# A nanobody interface with a PEGA domain-containing protein from Brachyspira pilosicoli

Target sequence: MNFYNTLCNNNETQKVVDYVKARGTIYKLTINTTPENAEVVLNGIKQKQGYYKDKDVINYSVSAEGYTTKTGSVTMGAAEKTETITLEAVNKVK

Starting nanobody (VHH) sequence: QVQLVESGGGLVQAEGSLRLSCLVSGDGSPSEYYGWYRQAPGKQREFVARIEEDFELEYADSVRGRFTISKDNSKKTLYLQMGSLQPEDTAVYYCRLFHNSPYWGQGTQVTVSS

The predicted pose of the binder on its target:
């Protein structure tokens, strides 16, 4: 008995096929962070790299313990793109 | 029609190993871009590993050196070999055919006991 298998239903399968057919050329977006251990969320998925079409808008959230969360967006071009996001430490008592 | 079937999850002790499989079935060649993602209860879904069209491999920092992604095009199967498993690897694991697909299946549960 295979208790671990999971199948996508037919509607989800067709949506995957339709999505693939509609895709254009995709380009890599890399987010470098300071501090290096910061968490990066790109369009709702925790990852420091993603692949997007020219002109896609990618919403990012970058956070780390002890730092103020920084959010914003990147508009993808027709080439690989690297963005550097530097967080500011949370103000200490002073 | 294209279907994804994840399998290979289960309960394992810490430092153990599991191999996840994602069988792609149906009438079409899926994208050359495959990936594994995971989501623990109450946490953001996160990237684990992907294999690019030219067999370029990418891993999340938390799994690098412990997990290995691979694929077998003749079997239309994507694999994730997971070693040195830790309790923080406990999650539902999902495979995807395309980087930006909005569709998620049910995944396969991996539970690592201490």
């Amino acid at each position: 008995m295979n208790f671990y298998n999971t199948l996508c239903n037919n509607n989800e399968t067709q949506k995957v096929v339709d999505y693939v057919k509609a895709r254009g050329t995709i380009y890599k977006l890399t987010i470098n962070t300071t501090p290096e251990n910061a968490e990066v969320v790109l369009n709702g998925i925790k990852q420091k790299q993603g692949y997007y079409k020219d002109k896609d808008v990618i919403n990012y959230s970058v956070s780390a313990e002890g730092y103020t969360t920084k959010t914003g967006s990147v508009t993808m071009g027709a080439a690989e793109k690297t963005e550097t996001i530097t967080l500011e430490a949370v103000n200490k008592v002073k | 029609q294209v279907q994804l079937v994840e399998s290979g999850g289960g309960l394992v002790q810490a430092e153990g190993s599991l191999r996840l499989s994602c069988l792609v079935s149906g009438d079409g060649s899926p994208s050359e871009y495959y990936g594994w993602y995971r989501q623990a209860p109450g946490k953001q879904r996160e990237f684990v590993a992907r294999i690019e069209e030219d067999f370029e491999l990418e891993y999340a920092d938390s799994v690098r050196g412990r997990f290995t992604i691979s694929k077998d095009n003749s079997k239309k199967t994507l694999y994730l070999q997971m070693g040195s498993l830790q309790p923080e690897d406990t999650a539902v694991y999902y495979c995807r055919l395309f980087h930006n697909s909005p569709y998620w299946g049910q995944g396969t549960q991996v539970t690592v006991s201490s």

The site on this *Brachyspira pilosicoli* protein includes a helical face bearing Y19 and R23, strands carrying K28 and Y51, and a loop around I45 and K46. Initially, the binder's CDR3 lies against the helix, CDR2 meets target K28 and Y51, and the framework runs along the loop. Numbering is sequential in each chain and follows no antibody scheme.

All structures and effects described here are computational predictions, and none has been tested at the bench. Each design mutates the binder and is compared with the parent sequence, meaning the highest-ranked sequence up to that point.

## CDR3 and the target's tyrosines

F98L, in CDR3, gives a better predicted binder. The phenylalanine rests on target Y19, V20 and R23, whereas the smaller leucine lies against Y51. As the binder moves, its R50 gains a hydrogen bond to the backbone of target Q49, and its E52 a salt bridge to K28, although some CDR3 contacts are lost. The benefit may come from this repositioning, and F98L enters the parent sequence.

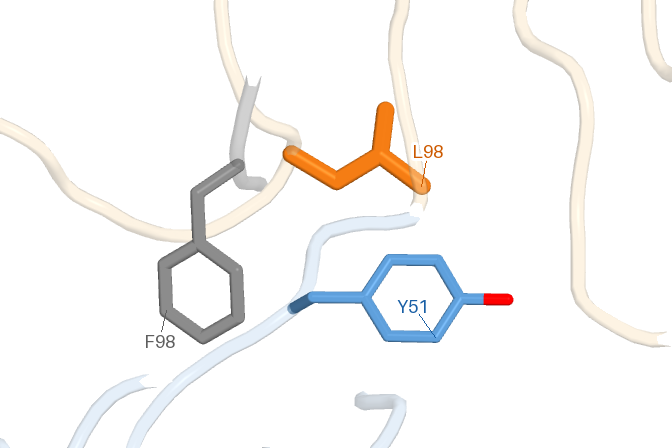
F98L beside target Y51, with the old binder overlaid on the new pose, the old side chain gray, the new one orange and target residues blue. Here and below, any dashes link polar atoms that lie close in one sampled model; the text follows the consensus of the predictions, so the two can differ.

With N100H, also in CDR3, the design ranks far lower. The parent's asparagine makes a backbone hydrogen bond with target Y51 and sits against Y52, but the variant cannot be placed reliably. A bulkier ring may disturb this close backbone approach, and the mutation is dropped.

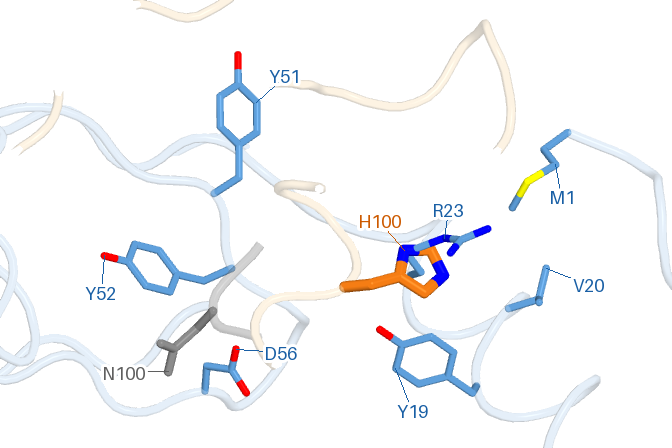
N100H overlaid on the earlier pose, near target Y19, Y51 and Y52.

## The CDR1 loop and the polar edge of CDR2

D27G, in CDR1, leaves the ranking essentially unchanged. The aspartate has no lasting contact, and glycine only grazes target N2, F3 and Y4. Binder P30 also reaches Y4 after a small rearrangement, but these N-terminal contacts appear to add little. D27 stays.

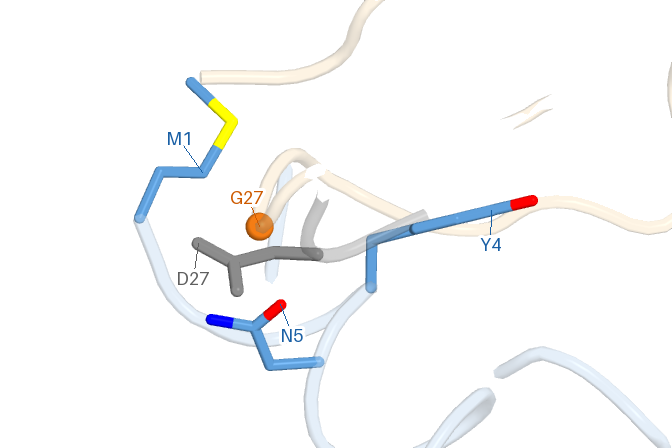
D27G near target M1, Y4 and N5, with the old binder superposed on the new pose.

The modelled interaction gets weaker with E58K in CDR2. The glutamate forms a salt bridge with target K28 and a hydrogen bond with Q49. Lysine instead brings a positive charge near K28, and binder R50 loses its hydrogen bonds to target Q47 and Q49. Repulsion is a plausible cause, and the parent sequence is retained.

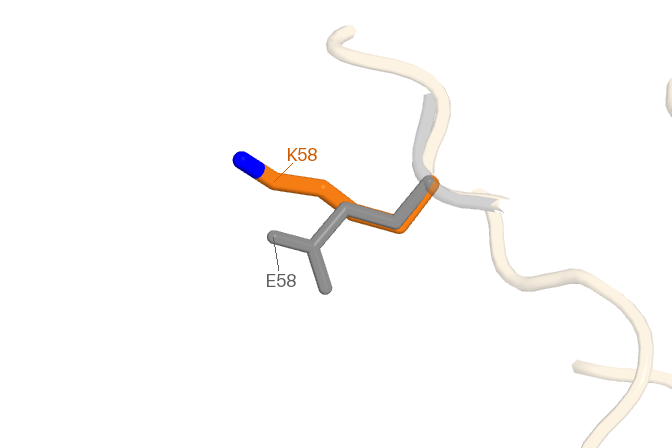
E58K with the old binder overlaid on the new pose and no target residue near enough to draw.

Combining E52Y in CDR2 with L98F and H99S in CDR3 puts the design far behind in the prediction. In the parent, E52 pairs with target K28 and hydrogen-bonds to Y51, L98 touches Y51, and H99 touches I26. The variant has no dependable binding geometry, so the loss cannot be traced to any one mutation. None is kept.

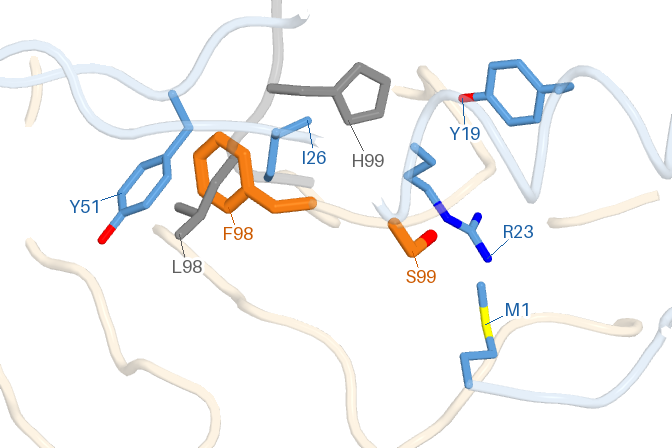
H99S and L98F placed on the earlier pose, among target Y19, R23, I26 and Y51.

E58S ranks about level with the parent sequence. The short serine gives up the CDR2 glutamate's links to target K28 and Q49, and framework Q44 loses its hydrogen bond to target G44. The salt bridge therefore seems dispensable here, which suggests that lysine's penalty involves more than its removal. E58 remains.

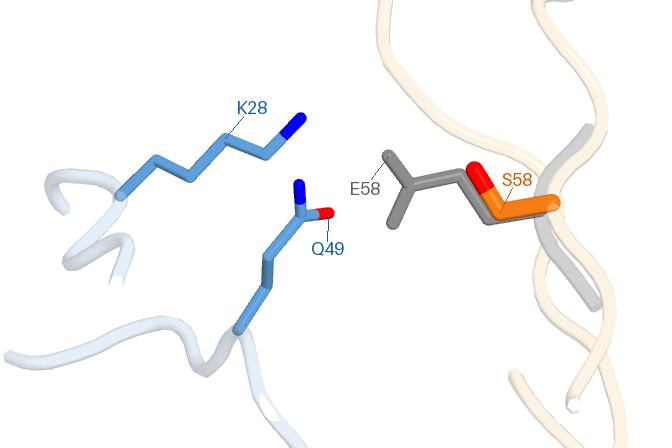
E58S beside target K28 and Q49.

## The base of CDR3 and the neighboring loops

R96N, at the base of CDR3, ranks higher. Neither residue makes a persistent target contact, but the binder resettles and its N100 comes to rest on target I45. Removing a long, positive side chain may change how CDR3 sits, though the contacts do not establish this. R96N joins F98L in the parent sequence.

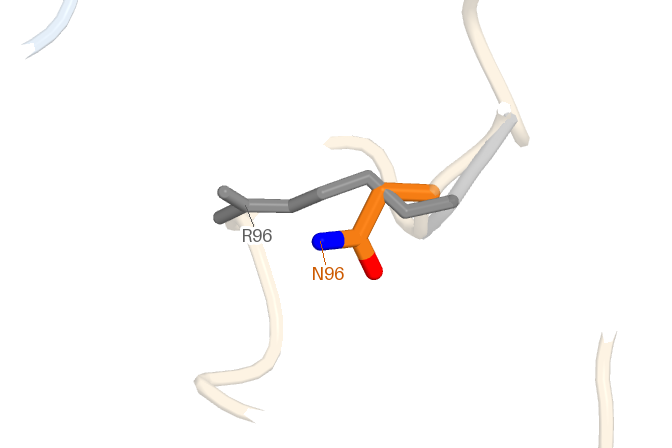
R96N with the old binder superposed on the new pose and no target residue within drawing range.

Together, P30F and Y33F in CDR1 and E52D in CDR2 make a poorer predicted binder. Position 30 stays clear of the target, while position 33 trades a faint contact with target V20 for packing against Y51. The shorter aspartate loses the glutamate's interactions with target K28 and Y51. That loss may contribute, but the effects are not separable, and the set is discarded.

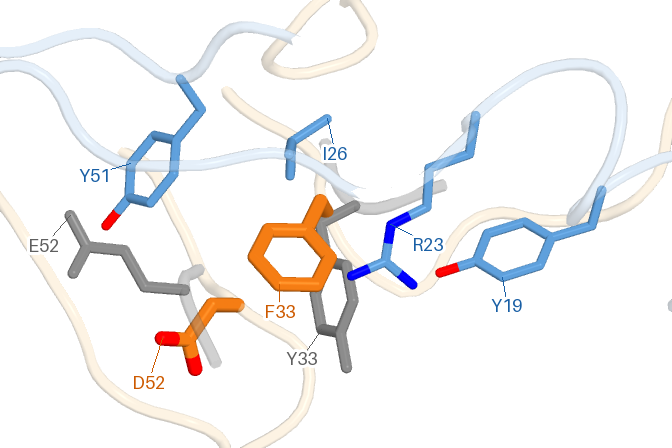
Y33F and E52D near target Y19, R23, I26 and Y51, with the old binder overlaid on the new pose.

S31I, in CDR1, is expected to hurt. Serine brushes target Y19 and R23, whereas the branched isoleucine finds no stable partner. In CDR3, L98 also loses contact with target I26, and N100 with I45, suggesting that the effect spreads through the binder's placement. The parent keeps S31.

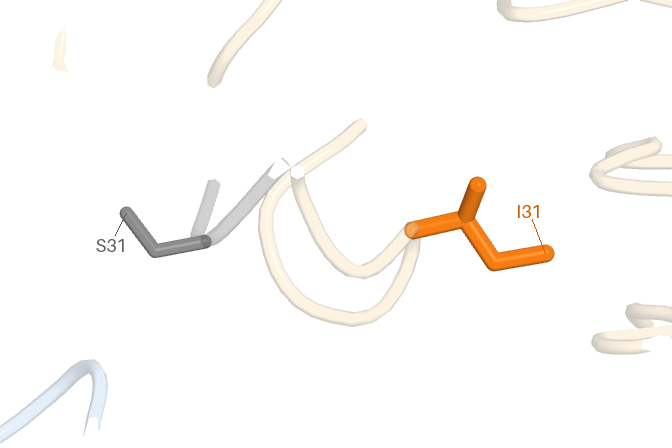
S31I with the old binder laid over the new pose and no target residue close enough to show.

The design carrying E32I in CDR1 with D54E and F55L in CDR2 ranks much lower. In the parent, E32 and F55 only skim target N5 and T6, respectively, and D54 has no regular partner. Such light contacts do not explain why the prediction no longer settles on a trustworthy complex. No mutation can be singled out, and none is adopted.

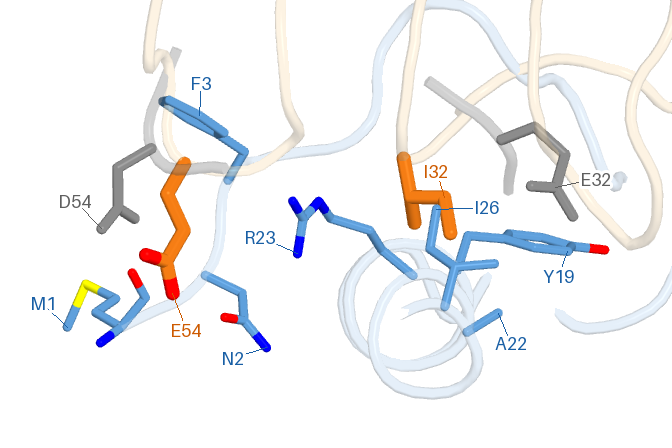
E32I and D54E overlaid on the earlier pose, with target residues including F3, Y19, A22 and R23.

Y33M makes little difference to the modelled interaction. The CDR1 tyrosine is at the fringe of target V20, while the flexible methionine lies against I26. Binder L98 loses its own contact with I26, so one hydrophobic contact may simply replace another. The parent sequence is unchanged.

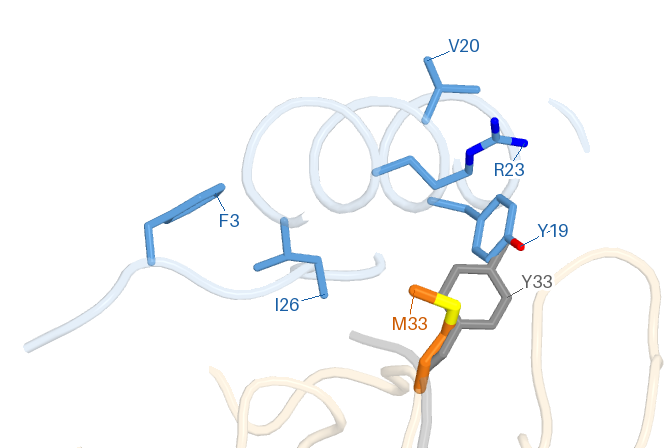
Y33M among target F3, Y19, V20, R23 and I26.

## CDR1 and CDR2 along the helix and strands

E58Q comes out behind in the prediction. The neutral amide hydrogen-bonds to target Q49 in place of the CDR2 glutamate's salt bridge to K28. Because serine also loses that bridge without a clear cost, albeit in an earlier parent, charge alone is an incomplete explanation. The glutamate is retained.

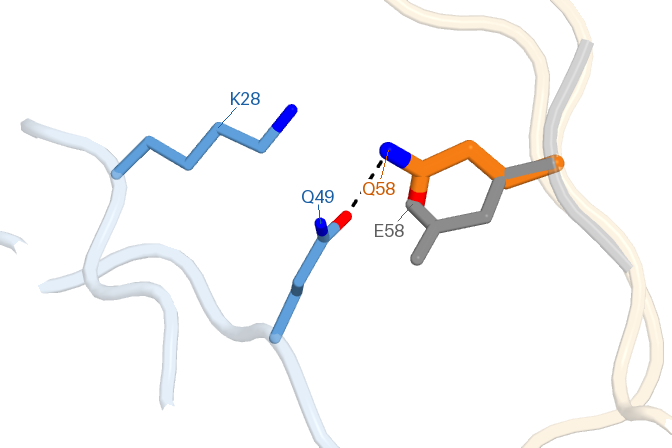
E58Q near target K28 and Q49, with the old binder superposed on the new pose.

A poorer predicted binder results from Y33V in CDR1. Valine meets target Y51 in place of the tyrosine's slight contact with V20. Binder L98 leaves target I26, and N100 moves from target I45 to Y52. Unlike methionine, the short valine does not take over the I26 contact, which may account for the difference. It is not carried forward.

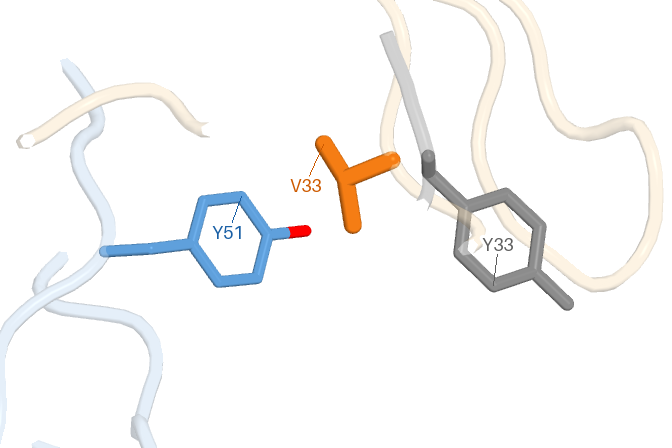
Y33V beside target Y51, with the old binder overlaid on the new pose.

S31A ranks far below the parent sequence. It removes only a hydroxyl from a CDR1 residue at the edge of target Y19 and R23, yet the binder's position becomes uncertain. Bulk cannot be the cause. The hydroxyl may support the loop's shape, although the contacts do not show this, and serine stays.

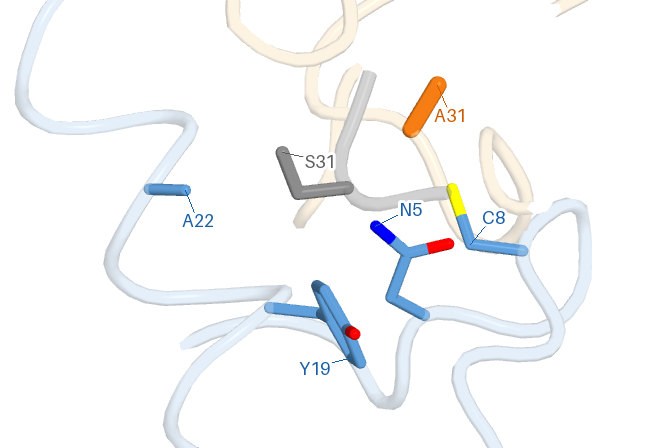
S31A placed on the earlier pose, near target N5, C8, Y19 and A22.

S31P is likewise expected to hurt badly. Serine's light contact with target Y19 and R23 gives way to a complex that cannot be modelled with confidence. Proline removes both the hydroxyl and the backbone NH, and may constrain CDR1 unfavorably. The mutation is set aside.

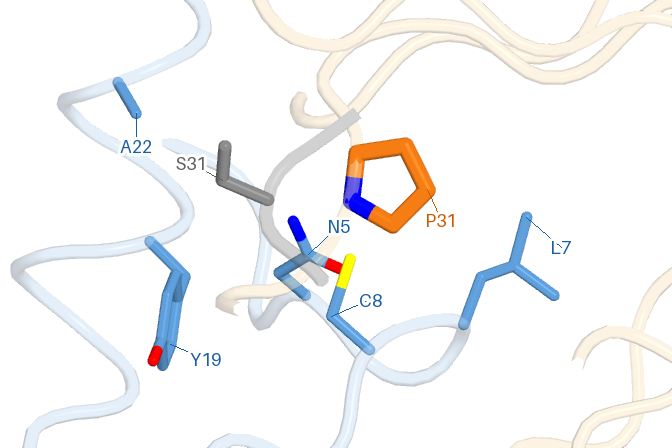
S31P overlaid on the earlier pose, near target N5, L7, C8, Y19 and A22.

F55G, in CDR2, weakens the modelled interaction. The phenylalanine only just reaches target T6, and glycine has no consistent contact. So small a loss hardly explains the result, and added loop flexibility may matter more. F55 is kept.

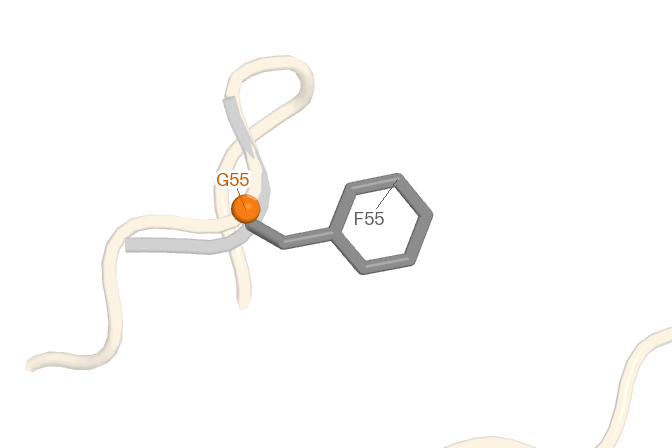
F55G with the old binder laid over the new pose and no target residue near enough to appear.

For E52Q, the ranking holds roughly steady. Glutamine loses the CDR2 salt bridge to target K28 but preserves the hydrogen bond and packing with Y51, and binder E58 gains a hydrogen bond to that tyrosine. Contact with Y51 thus appears to matter more than charge at this position. The parent sequence stays as it is.

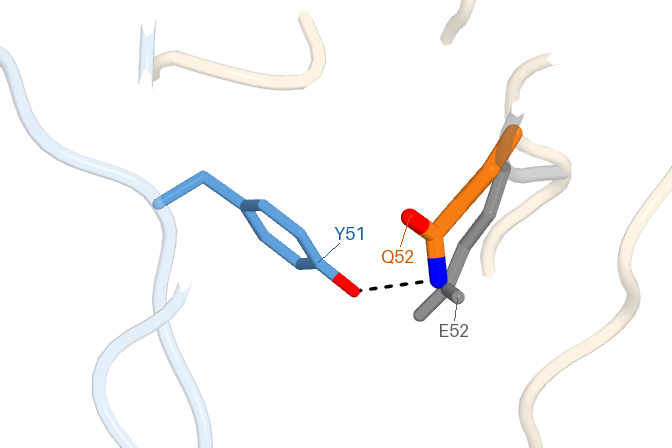
E52Q beside target Y51, with the old binder superposed on the new pose.

With S31W, the design ranks lower. The large indole establishes no contact to replace serine's touch on target Y19 and R23. Framework R45 gains packing against target I45, but binder L98 and N100 lose I26 and I45, as with isoleucine. Every replacement tried at this CDR1 position fares worse, suggesting a role specific to serine, which is retained.

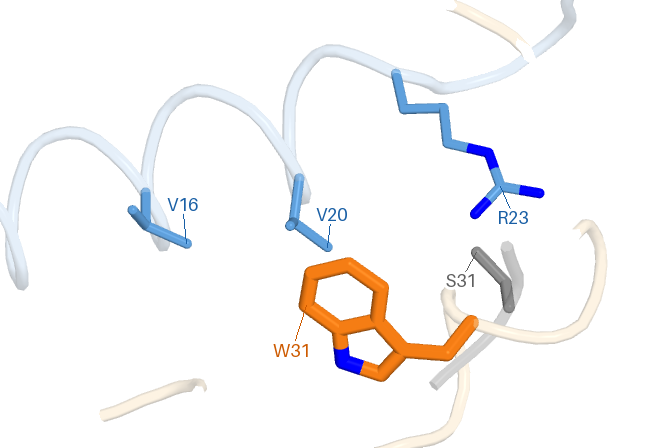
S31W near target V16, V20 and R23, with the old binder overlaid on the new pose.

Y33L in CDR1, with E52F and D54E in CDR2, comes out ahead in the prediction. The binder adopts a different pose, in which L33 lies against target A22 and I26 instead of grazing V20. F52 gives up the glutamate's polar bonds and nestles among target Y19, R23 and Y51, while position 54 remains without a steady partner. Better burial of this largely nonpolar patch is a plausible reason, but no mutation can be credited alone. All three are kept.

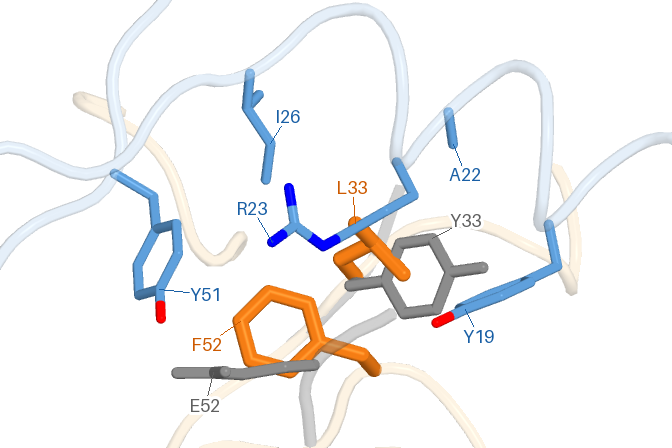
E52F and Y33L among target Y19, A22, R23, I26 and Y51, with the old binder superposed on the new pose.

## The complete interface

The highest-ranked design carries Y33L, E52F, D54E, R96N and F98L. It is a far better predicted binder than the starting nanobody, although confidence in its interface is only moderate.

Final sequence: QVQLVESGGGLVQAEGSLRLSCLVSGDGSPSELYGWYRQAPGKQREFVARIFEEFELEYADSVRGRFTISKDNSKKTLYLQMGSLQPEDTAVYYCNLLHNSPYWGQGTQVTVSS

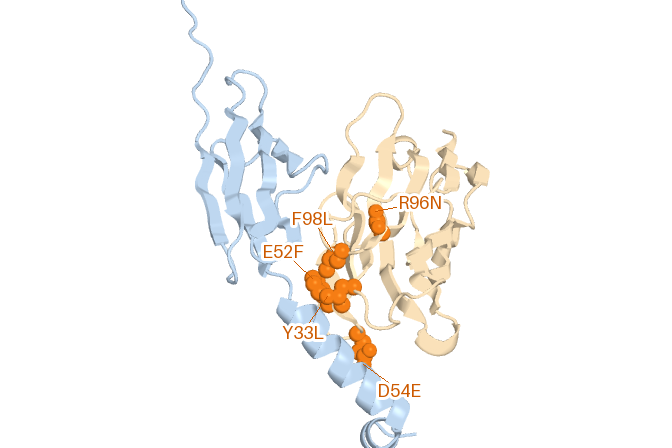
The whole final complex, with the target pale blue, the binder pale orange and side chains that differ from the start as orange spheres.

The predictions favor a framework seated along the target's loop. Binder Y37, R45 and W104 cover target I45, the backbones of R45 and F47 hydrogen-bond with target K46, and binder E46 forms a salt bridge with that lysine. These contacts persist from the start, though none is tested by mutation.

On the target's helix and Y51, the favored combination is leucine at binder position 33, against A22 and I26, with phenylalanine at 52, against Y19, R23 and Y51. Neither a hydrophobe at 33 nor a ring at 52 is a guarantee, since Y33V and the combination containing E52Y rank lower. Polar residues border this patch: binder R50 hydrogen-bonds to target Q47 and Q49, E58 to Y51, and E56 pairs with R23. In CDR3, the predictions prefer leucine at 98 and asparagine at 96, perhaps for loop placement, while H99 meets target I26 and K53, and N100 meets N43 and Y52.

The predictions also favor keeping S31 and F55, which finally rest on target D18 and Y19, respectively. They argue against replacing that serine, and against glycine at 55, lysine or glutamine at 58, and histidine at 100.